Shaping a minibinder against D-aminoacyl-tRNA deacylase

The surface covered by this binder is formed mainly by two helices of the target, a D-aminoacyl-tRNA deacylase from Bacillota. It is a patch of aliphatic side chains bordered by charges of both signs, and the 77-residue minibinder lays its first and third helices across it. All the structures and outcomes described here are predictions from models, and none has been checked at the bench.

Target sequence: MKIIIQRVLSAECVVDGVTSGKIDRGLLVFVGVEEDDTDCDLLIAVKKIPEVRIFKDENGKISLSASDIGGSILLISNFTLCGSVKHGRRPDFISAAKAEKAKEYYDRLIDLISEKLPVQTGVFGASMKITAVNDGPVNIIIYTKEM

Starting binder sequence: GLSEDEIEDEILLLAAKIYEEMRKNRKPGTYTVKARDGSIFEFERSEKSAKADEKRLAKEAFAIAAEYILEEVRRQQ

A model of the two together, with the target as the first chain:
Amino acid sequence: MKIIIQRVLSAECVVDGVTSGKIDRGLLVFVGVEEDDTDCDLLIAVKKIPEVRIFKDENGKISLSASDIGGSILLISNFTLCGSVKHGRRPDFISAAKAEKAKEYYDRLIDLISEKLPVQTGVFGASMKITAVNDGPVNIIIYTKEM
Amino acid sequence: GLSEDEIEDEILLLAAKIYEEMRKNRKPGTYTVKARDGSIFEFERSEKSAKADEKRLAKEAFAIAAEYILEEVRRQQ
């Protein structure tokens, strides 16, 4: 499972002119579900996403998680994270899970992470317009299979 | 000894394997998983656990893993 985490002051997802999800300070998270992902990969993502320490404390030290600051998550399904240009300029998406599995894992991520912090969402399979105010920037890449 | 972050990572990795195993089989009884060091870990599932939803299973997997890992850390003191 491939994940990009962005520290944001705000983020919003719009589909056909309608907001699907909007957050203030927190995390904008993109998730690419792979065909060979298992419940192991899912649980690693559920634990790591809300607990990554990328927020500044009162002394300016990066030591706090989204949980520590009471932040929200905007969680976006993004299969193109599985894209590879290793074999030319046209990306291939061979490692990406099929839509049914990707949606199942996305829905389960939402449900399990929501036990820890507020989760706002995109719309699975939609064309999404996403705006964000990156804070830093601070961007973290997680590949659950490298754990 | 292990740092606090290293202990948390060991708990997570074991919990992920326990969770996967619990999701594969929805029956009470004795289950086994292979820990990162190759040791075999056994745990019991109640009938209540076997019927639990995935939110409850995730919490149980973390609780089981934490108990085991923290006990192993204490034994090495």
């Amino acid at each position: 499972m491939k994940i990009i985490i962005q520290r944001v002051l705000s983020a919003e997802c719009v589909v056909d002119g309608v907001t699907s999800g909007k957050i203030d300070r927190g995390l904008l998270v993109f998730v690419g579900v792979e065909e060979d992902d298992t419940d192991c990969d899912l649980l690693i993502a559920v634990k790591k996403i809300p607990e990554v320490r990328i927020f500044k404390d009162e002394n300016g030290k990066i030591s706090l998680s989204a949980s520590d600051i009471g932040g929200s998550i905007l969680l976006i399904s993004n299969f193109t994270l599985c894209g590879s240009v290793k074999h030319g300029r046209r990306p291939d998406f061979i490692s990406a899970a099929k839509a049914e599995k990707a949606k199942e894992y996305y829905d389960r991520l939402i449900d399990l992470i929501s036990e820890k912090l507020p989760v706002q969402t995109g719309v699975f399979g939609a064309s999404m317009k996403i705006t964000a105010v990156n804070d830093g920037p601070v961007n973290i890449i997680i590949y659950t299979k490298e754990m | 000894g292990l740092s606090e972050d290293e202990i948390e990572d060991e708990i997570l990795l074991l919990a992920a394997k326990i969770y996967e195993e619990m999701r594969k089989n929805r029956k009470p009884g004795t289950y086994t998983v292979k820990a990162r060091d190759g040791s075999i870990f056994e745990f019991e599932r109640s009938e209540k656990s076997a019927k639990a939803d995935e939110k409850r299973l995730a919490k149980e997997a973390f609780a089981i893993a934490a108990e085991y890992i923290l006990e192993e850390v204490r034994r090495q003191q």

In the starting model, the binder's first helix runs Leu12, Ala16 and Tyr19 along the target's Cys40, Leu43 and Ile44, with Asp9 and Arg23 forming salt bridges at either end. The third helix brings Glu54 and Lys55 to the target's Arg108, Asp111, Leu112 and Glu115, while Phe62 reaches back to its Leu43 and Lys47. Mutations are always in the binder, and each candidate is compared with the parent, meaning the best design so far.

The first candidate is A15M/R23Q. Ala15 only grazes the target's Leu43, while Arg23 forms a salt bridge with the target's Asp39 and sits near its like-charged Arg108. The variant shows a large loss in predicted affinity, and no reliable binding mode emerges. Methionine may crowd Leu43, or glutamine may be a poor substitute beside Asp39, but the two effects cannot be separated.

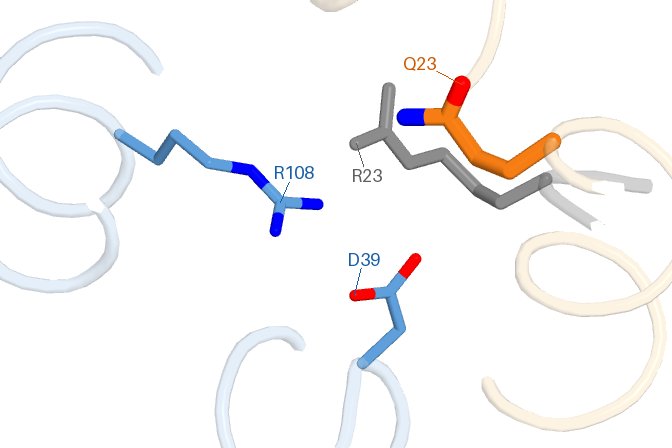
R23Q beside the target's Asp39 and Arg108, with the old side chain in gray, the new one in orange and target residues in blue. Here and below, any dashes link polar atoms that lie close in one sampled model; the text counts only contacts that most of the models share.

K55E reverses the charge of a lysine that lies against the target's Leu112 and pairs with its Asp111 and Glu115. If it is introduced, the predicted verdict is severe impairment, and the model cannot place the binder with confidence. A carboxylate facing those acidic residues would presumably turn attraction into repulsion.

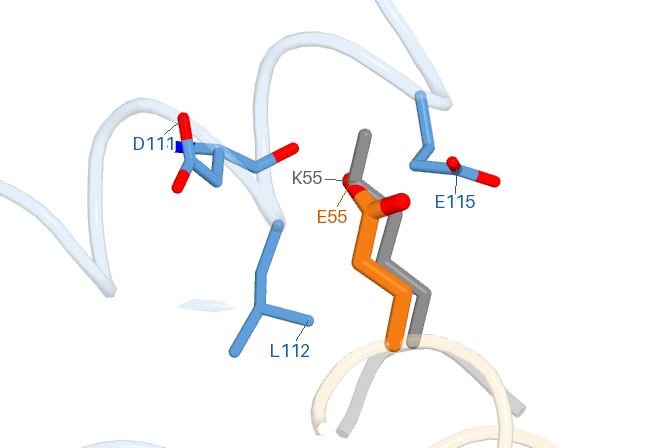
K55E with the target's Asp111, Leu112 and Glu115.

Next A58H is examined, at a third-helix alanine in marginal contact with the target's Leu43. Predicted binding is diminished, and the docking becomes uncertain. A light contact need not mean spare room, and the imidazole may be too large or too polar for this gap.

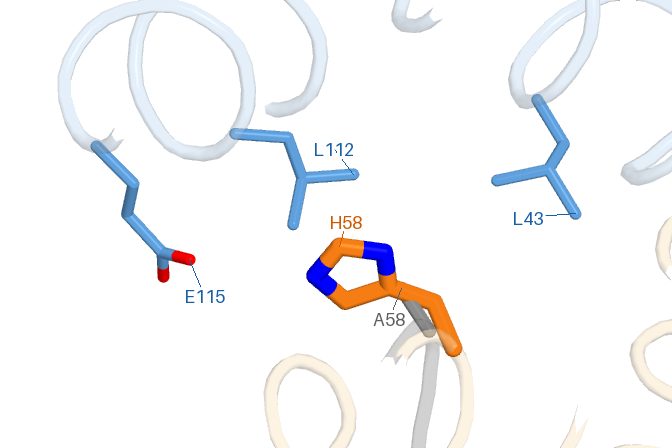
A58H with the target's Leu43, Leu112 and Glu115.

A16V enlarges the alanine that rests on the target's Cys40 and Leu43. With it, the binder may well bind far less avidly, and no convincing complex is predicted. The helices probably approach too closely here for a branched side chain, and valine is also a poorer helix former than alanine.

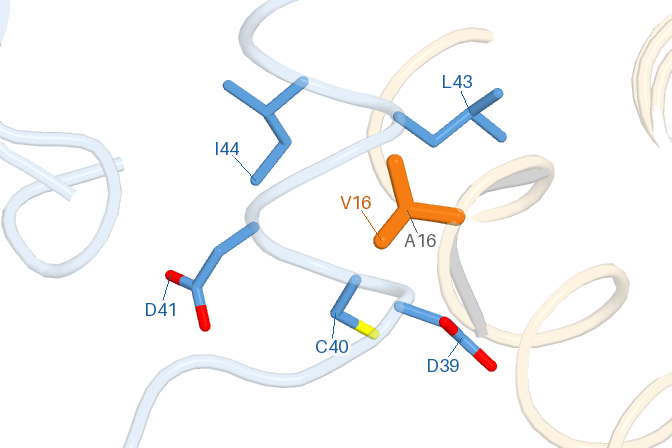
A16V overlaid on the parent's pose, with the target's Asp39, Cys40, Asp41, Leu43 and Ile44.

K55T puts a short, neutral residue in place of the lysine that spans the target's Asp111, Leu112 and Glu115. The result is a loss of predicted affinity, without a dependable pose. Threonine would neither reach as far nor form salt bridges, though the milder penalty than for glutamate fits the idea that it at least avoids repulsion.

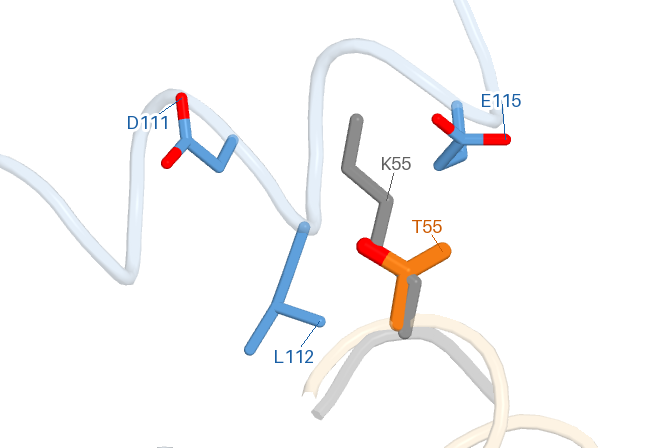
K55T with the target's Asp111, Leu112 and Glu115.

E20K changes a first-helix glutamate that leans on the target's Asp39. The computed verdict is impairment, and the binder's placement is left in doubt. One might have expected a lysine to do well beside an aspartate, so simple charge pairing does not explain this result.

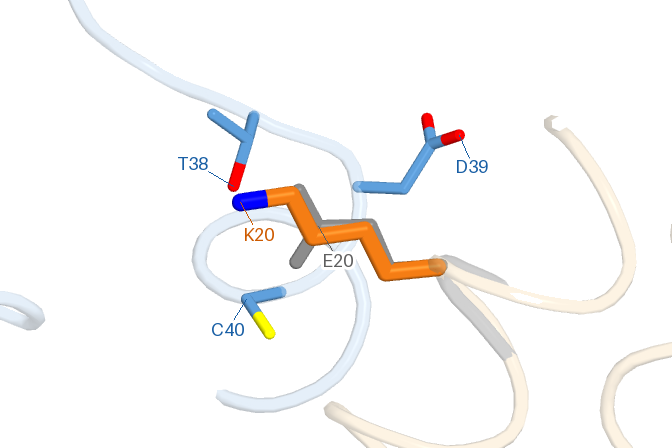
E20K superposed on the parent's pose, with the target's Thr38, Asp39 and Cys40.

Y19F removes the hydroxyl from a tyrosine that covers the target's Asp39 and Leu43 and hydrogen bonds to its Arg108. Predicted binding is enhanced, and this candidate becomes the parent. The phenylalanine keeps the contacts with Asp39 and Leu43 and gives up the hydrogen bond. The ring seems to be what counts, and the hydroxyl may have cost more to desolvate than its bond repaid.

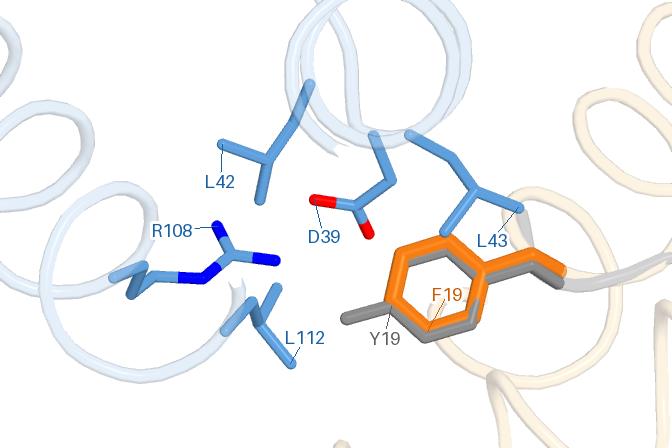
Y19F among the target's Asp39, Leu42, Leu43, Arg108 and Leu112.

E20D shortens the glutamate, which in the new parent hydrogen bonds to the target's Thr38 and touches its Asp39 and Cys40. With this mutation the binder is expected to bind about as before, so the parent stands. Aspartate keeps both packing contacts and hydrogen bonds to the backbone of Asp39 instead, while sitting close to that residue's negative charge. Either acid can apparently find a hydrogen bond donor here, which may be what lysine could not use.

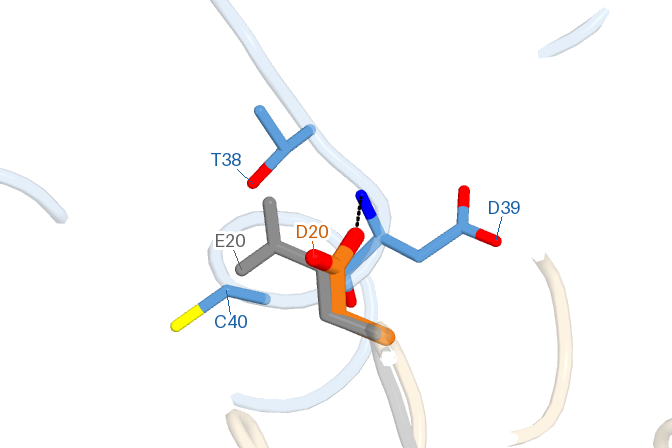
E20D with the target's Thr38, Asp39 and Cys40.

F19A strips away the ring lying over the target's Asp39 and Leu43. Predicted affinity falls sharply, and the model no longer settles on a complex. A methyl group would leave much of that surface uncovered, which supports the view that the ring is an anchor.

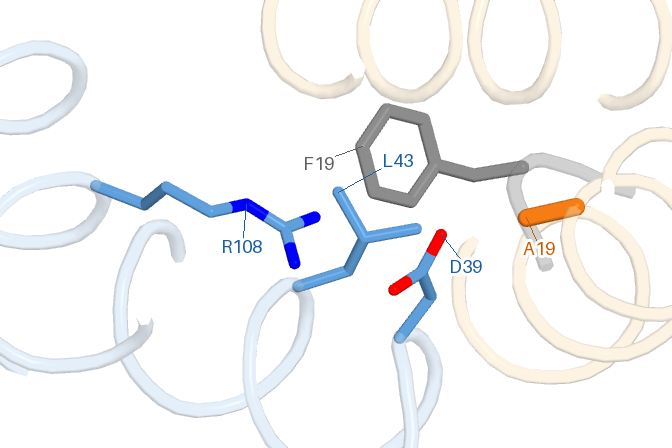
F19A with the target's Asp39, Leu43 and Arg108.

F62K exchanges the third-helix phenylalanine that contacts the target's Leu43 and Lys47 for a basic residue. The predicted verdict is impairment. The lysine loses both contacts and brings its charge close to Lys47, so repulsion is a likely contributor.

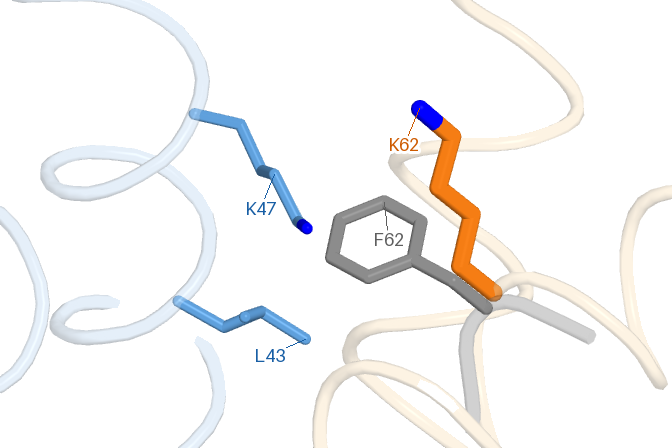
F62K with the target's Leu43 and Lys47.

F19T tries a small, branched, polar side chain where the ring meets the target's Asp39 and Leu43. Computed binding is greatly diminished, with no trustworthy arrangement of the two chains. Like alanine, threonine probably lacks the broad nonpolar face this site needs.

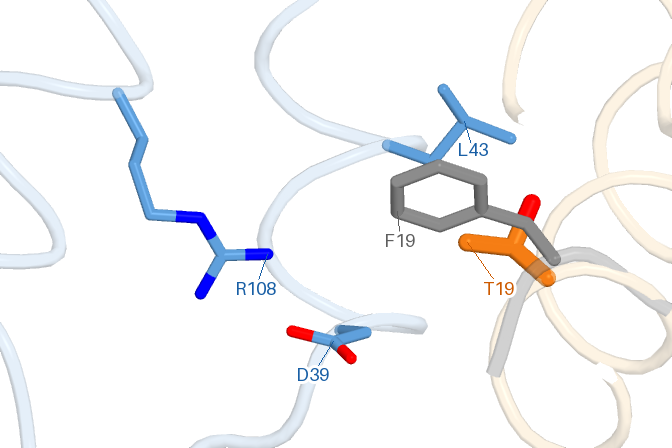
F19T overlaid on the parent's pose, with the target's Asp39, Leu43 and Arg108.

A16W places the largest side chain at the alanine facing the target's Cys40 and Leu43. The binder is expected to bind much less avidly, and its position is unresolved. Taken with valine, this suggests that added bulk holds the first helix off the target.

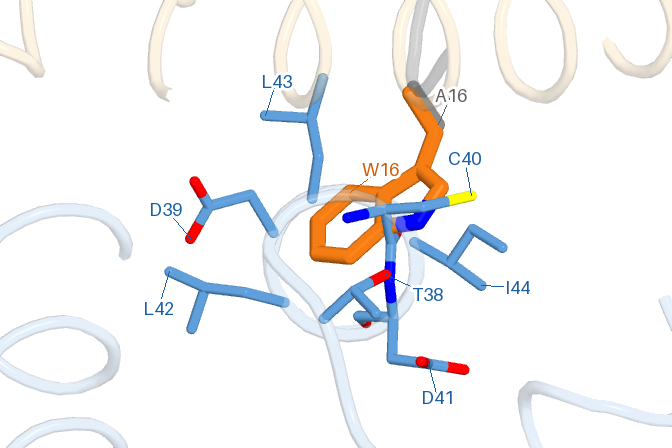
A16W superposed on the parent's pose, with the target's residues Thr38 through Ile44.

R23D/K55Y replaces two basic residues, the arginine paired with the target's Asp39 and the lysine paired with its Asp111 and Glu115. Predicted affinity drops, and the binder shifts on the surface. Asp23 makes no lasting contact, while Tyr55 moves over to the target's Asp39 and Leu43, with a backbone hydrogen bond to the former. The binder's Asp5, Leu12 and Phe19 pick up the target's Arg53, Met147 and Thr38, respectively, but Ala16 leaves Cys40 and Leu43, and Phe19 leaves Asp39. Losing the salt bridges plausibly lets the binder slip, though neither mutation can be singled out.

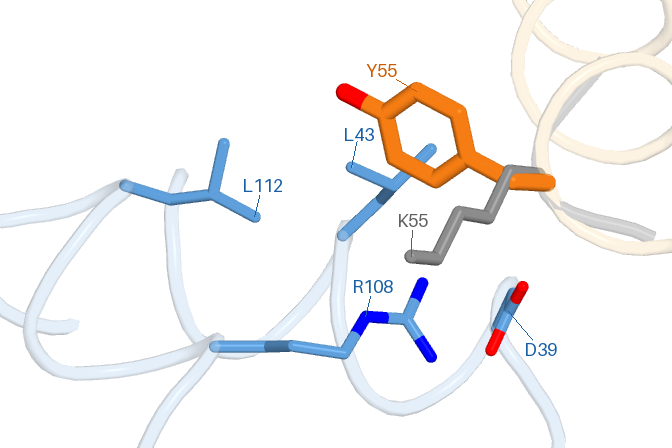
K55Y with the target's Asp39, Leu43, Arg108 and Leu112, the parent binder being laid onto the new pose.

A16E/F62A alters the alanine against the target's Cys40 and Leu43 together with the phenylalanine against its Leu43 and Lys47. The prediction is severe impairment, with no well-defined docking. Glutamate would force bulk and charge into a place that seems tight, consistent with the other mutations at position 16, but the share due to F62A is unknown.

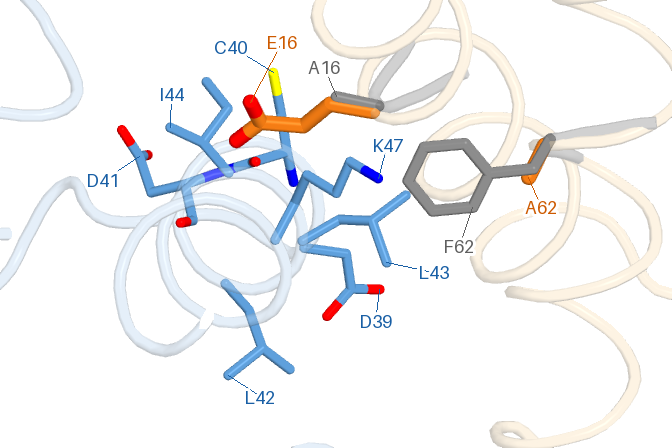
A16E and F62A overlaid on the parent's pose, with the target's Asp39 through Ile44 and Lys47.

D9Y replaces the aspartate that forms a salt bridge with the target's Lys48. Predicted binding is much diminished, and the model offers no secure placement. The ion pair may help fix this end of the first helix, although the bulk of tyrosine could also be responsible.

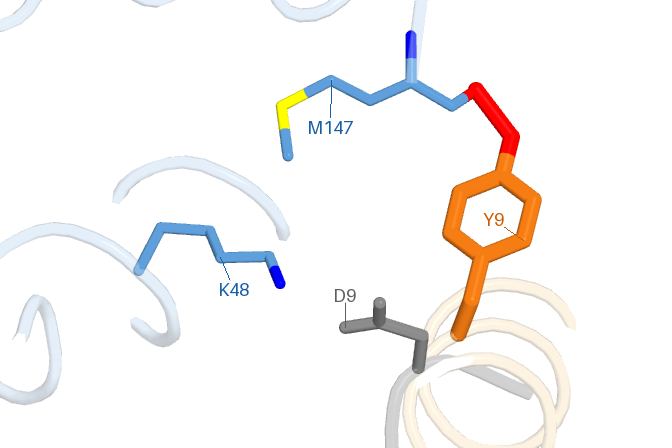
D9Y with the target's Lys48 and Met147.

F62L swaps the ring against the target's Leu43 and Lys47 for a smaller aliphatic group. With it, the binder is predicted to bind far more avidly, and the candidate becomes the parent, retaining Y19F. Leu62 itself makes no persistent contact with the target, and the only gain is that the binder's Lys55 again touches the target's Leu112. These contacts hardly account for so large an effect. Perhaps leucine lets the third helix seat better, without the repulsion that lysine brought.

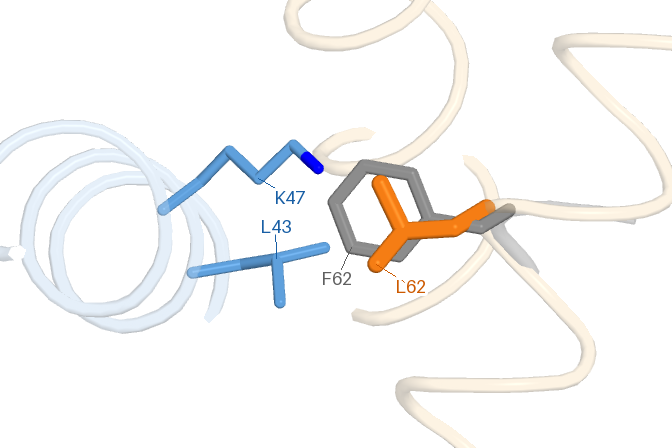
F62L with the target's Leu43 and Lys47.

R23M/K55R changes the arginine lying between the target's Asp39 and Arg108, along with the lysine on its Asp111, Leu112 and Glu115. The variant gains predicted affinity and takes over as parent. Met23 still leans on Asp39, giving up the salt bridge but also the like-charge encounter with Arg108. Arg55 keeps the bridge to Asp111 and lies against Leu112 and Glu115, and the binder's Leu62 now reaches the target's Lys47. Relief of repulsion at position 23 and a long cation at position 55 could both help, but the credit belongs to the pair.

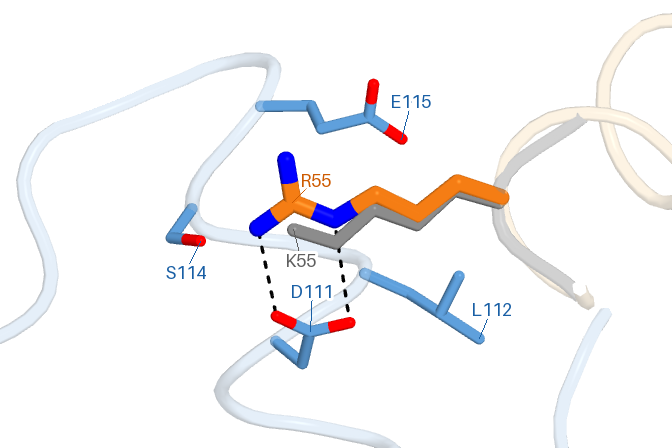
K55R with the target's Asp111, Leu112, Ser114 and Glu115.

The best design overall is therefore Y19F/R23M/K55R/F62L. It is predicted to bind far better than the starting design, and its interface is modelled with confidence.

Final binder sequence: GLSEDEIEDEILLLAAKIFEEMMKNRKPGTYTVKARDGSIFEFERSEKSAKADERRLAKEALAIAAEYILEEVRRQQ

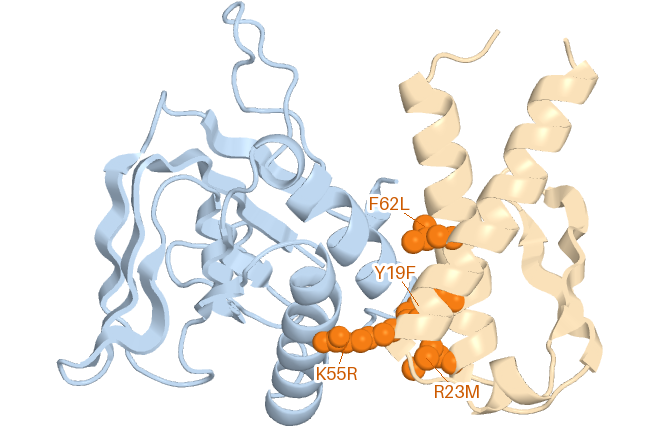
The final complex, with the target in pale blue, the binder in pale orange and the side chains that differ from the start as orange spheres.

For this target, the predictions favor a close-fitting nonpolar center on the binder's first helix. Position 16 does best as alanine against the target's Cys40 and Ile44, and position 19 as an aromatic ring over its Asp39 and Leu43, preferably without a hydroxyl. The binder's Leu12 and Leu13 extend this surface toward the target's Lys48 and Met147, though neither was varied. On the third helix, the models prefer alanine to histidine at position 58, and leucine to phenylalanine or lysine at position 62.

Around that center, they favor aspartate at position 9 for the target's Lys48, either acid at position 20 near its Thr38 and Asp39, and a long basic side chain at position 55 for its Asp111 and Glu115. Methionine suits position 23, at least alongside Arg55. The binder's Glu54 and Lys59 also pair with the target's Arg108 and Glu115 in the final model, but their importance is untested. What the predictions argue against is enlarging position 16, shrinking the ring at 19, removing or reversing the charge at 55, and placing lysine at 20 or 62.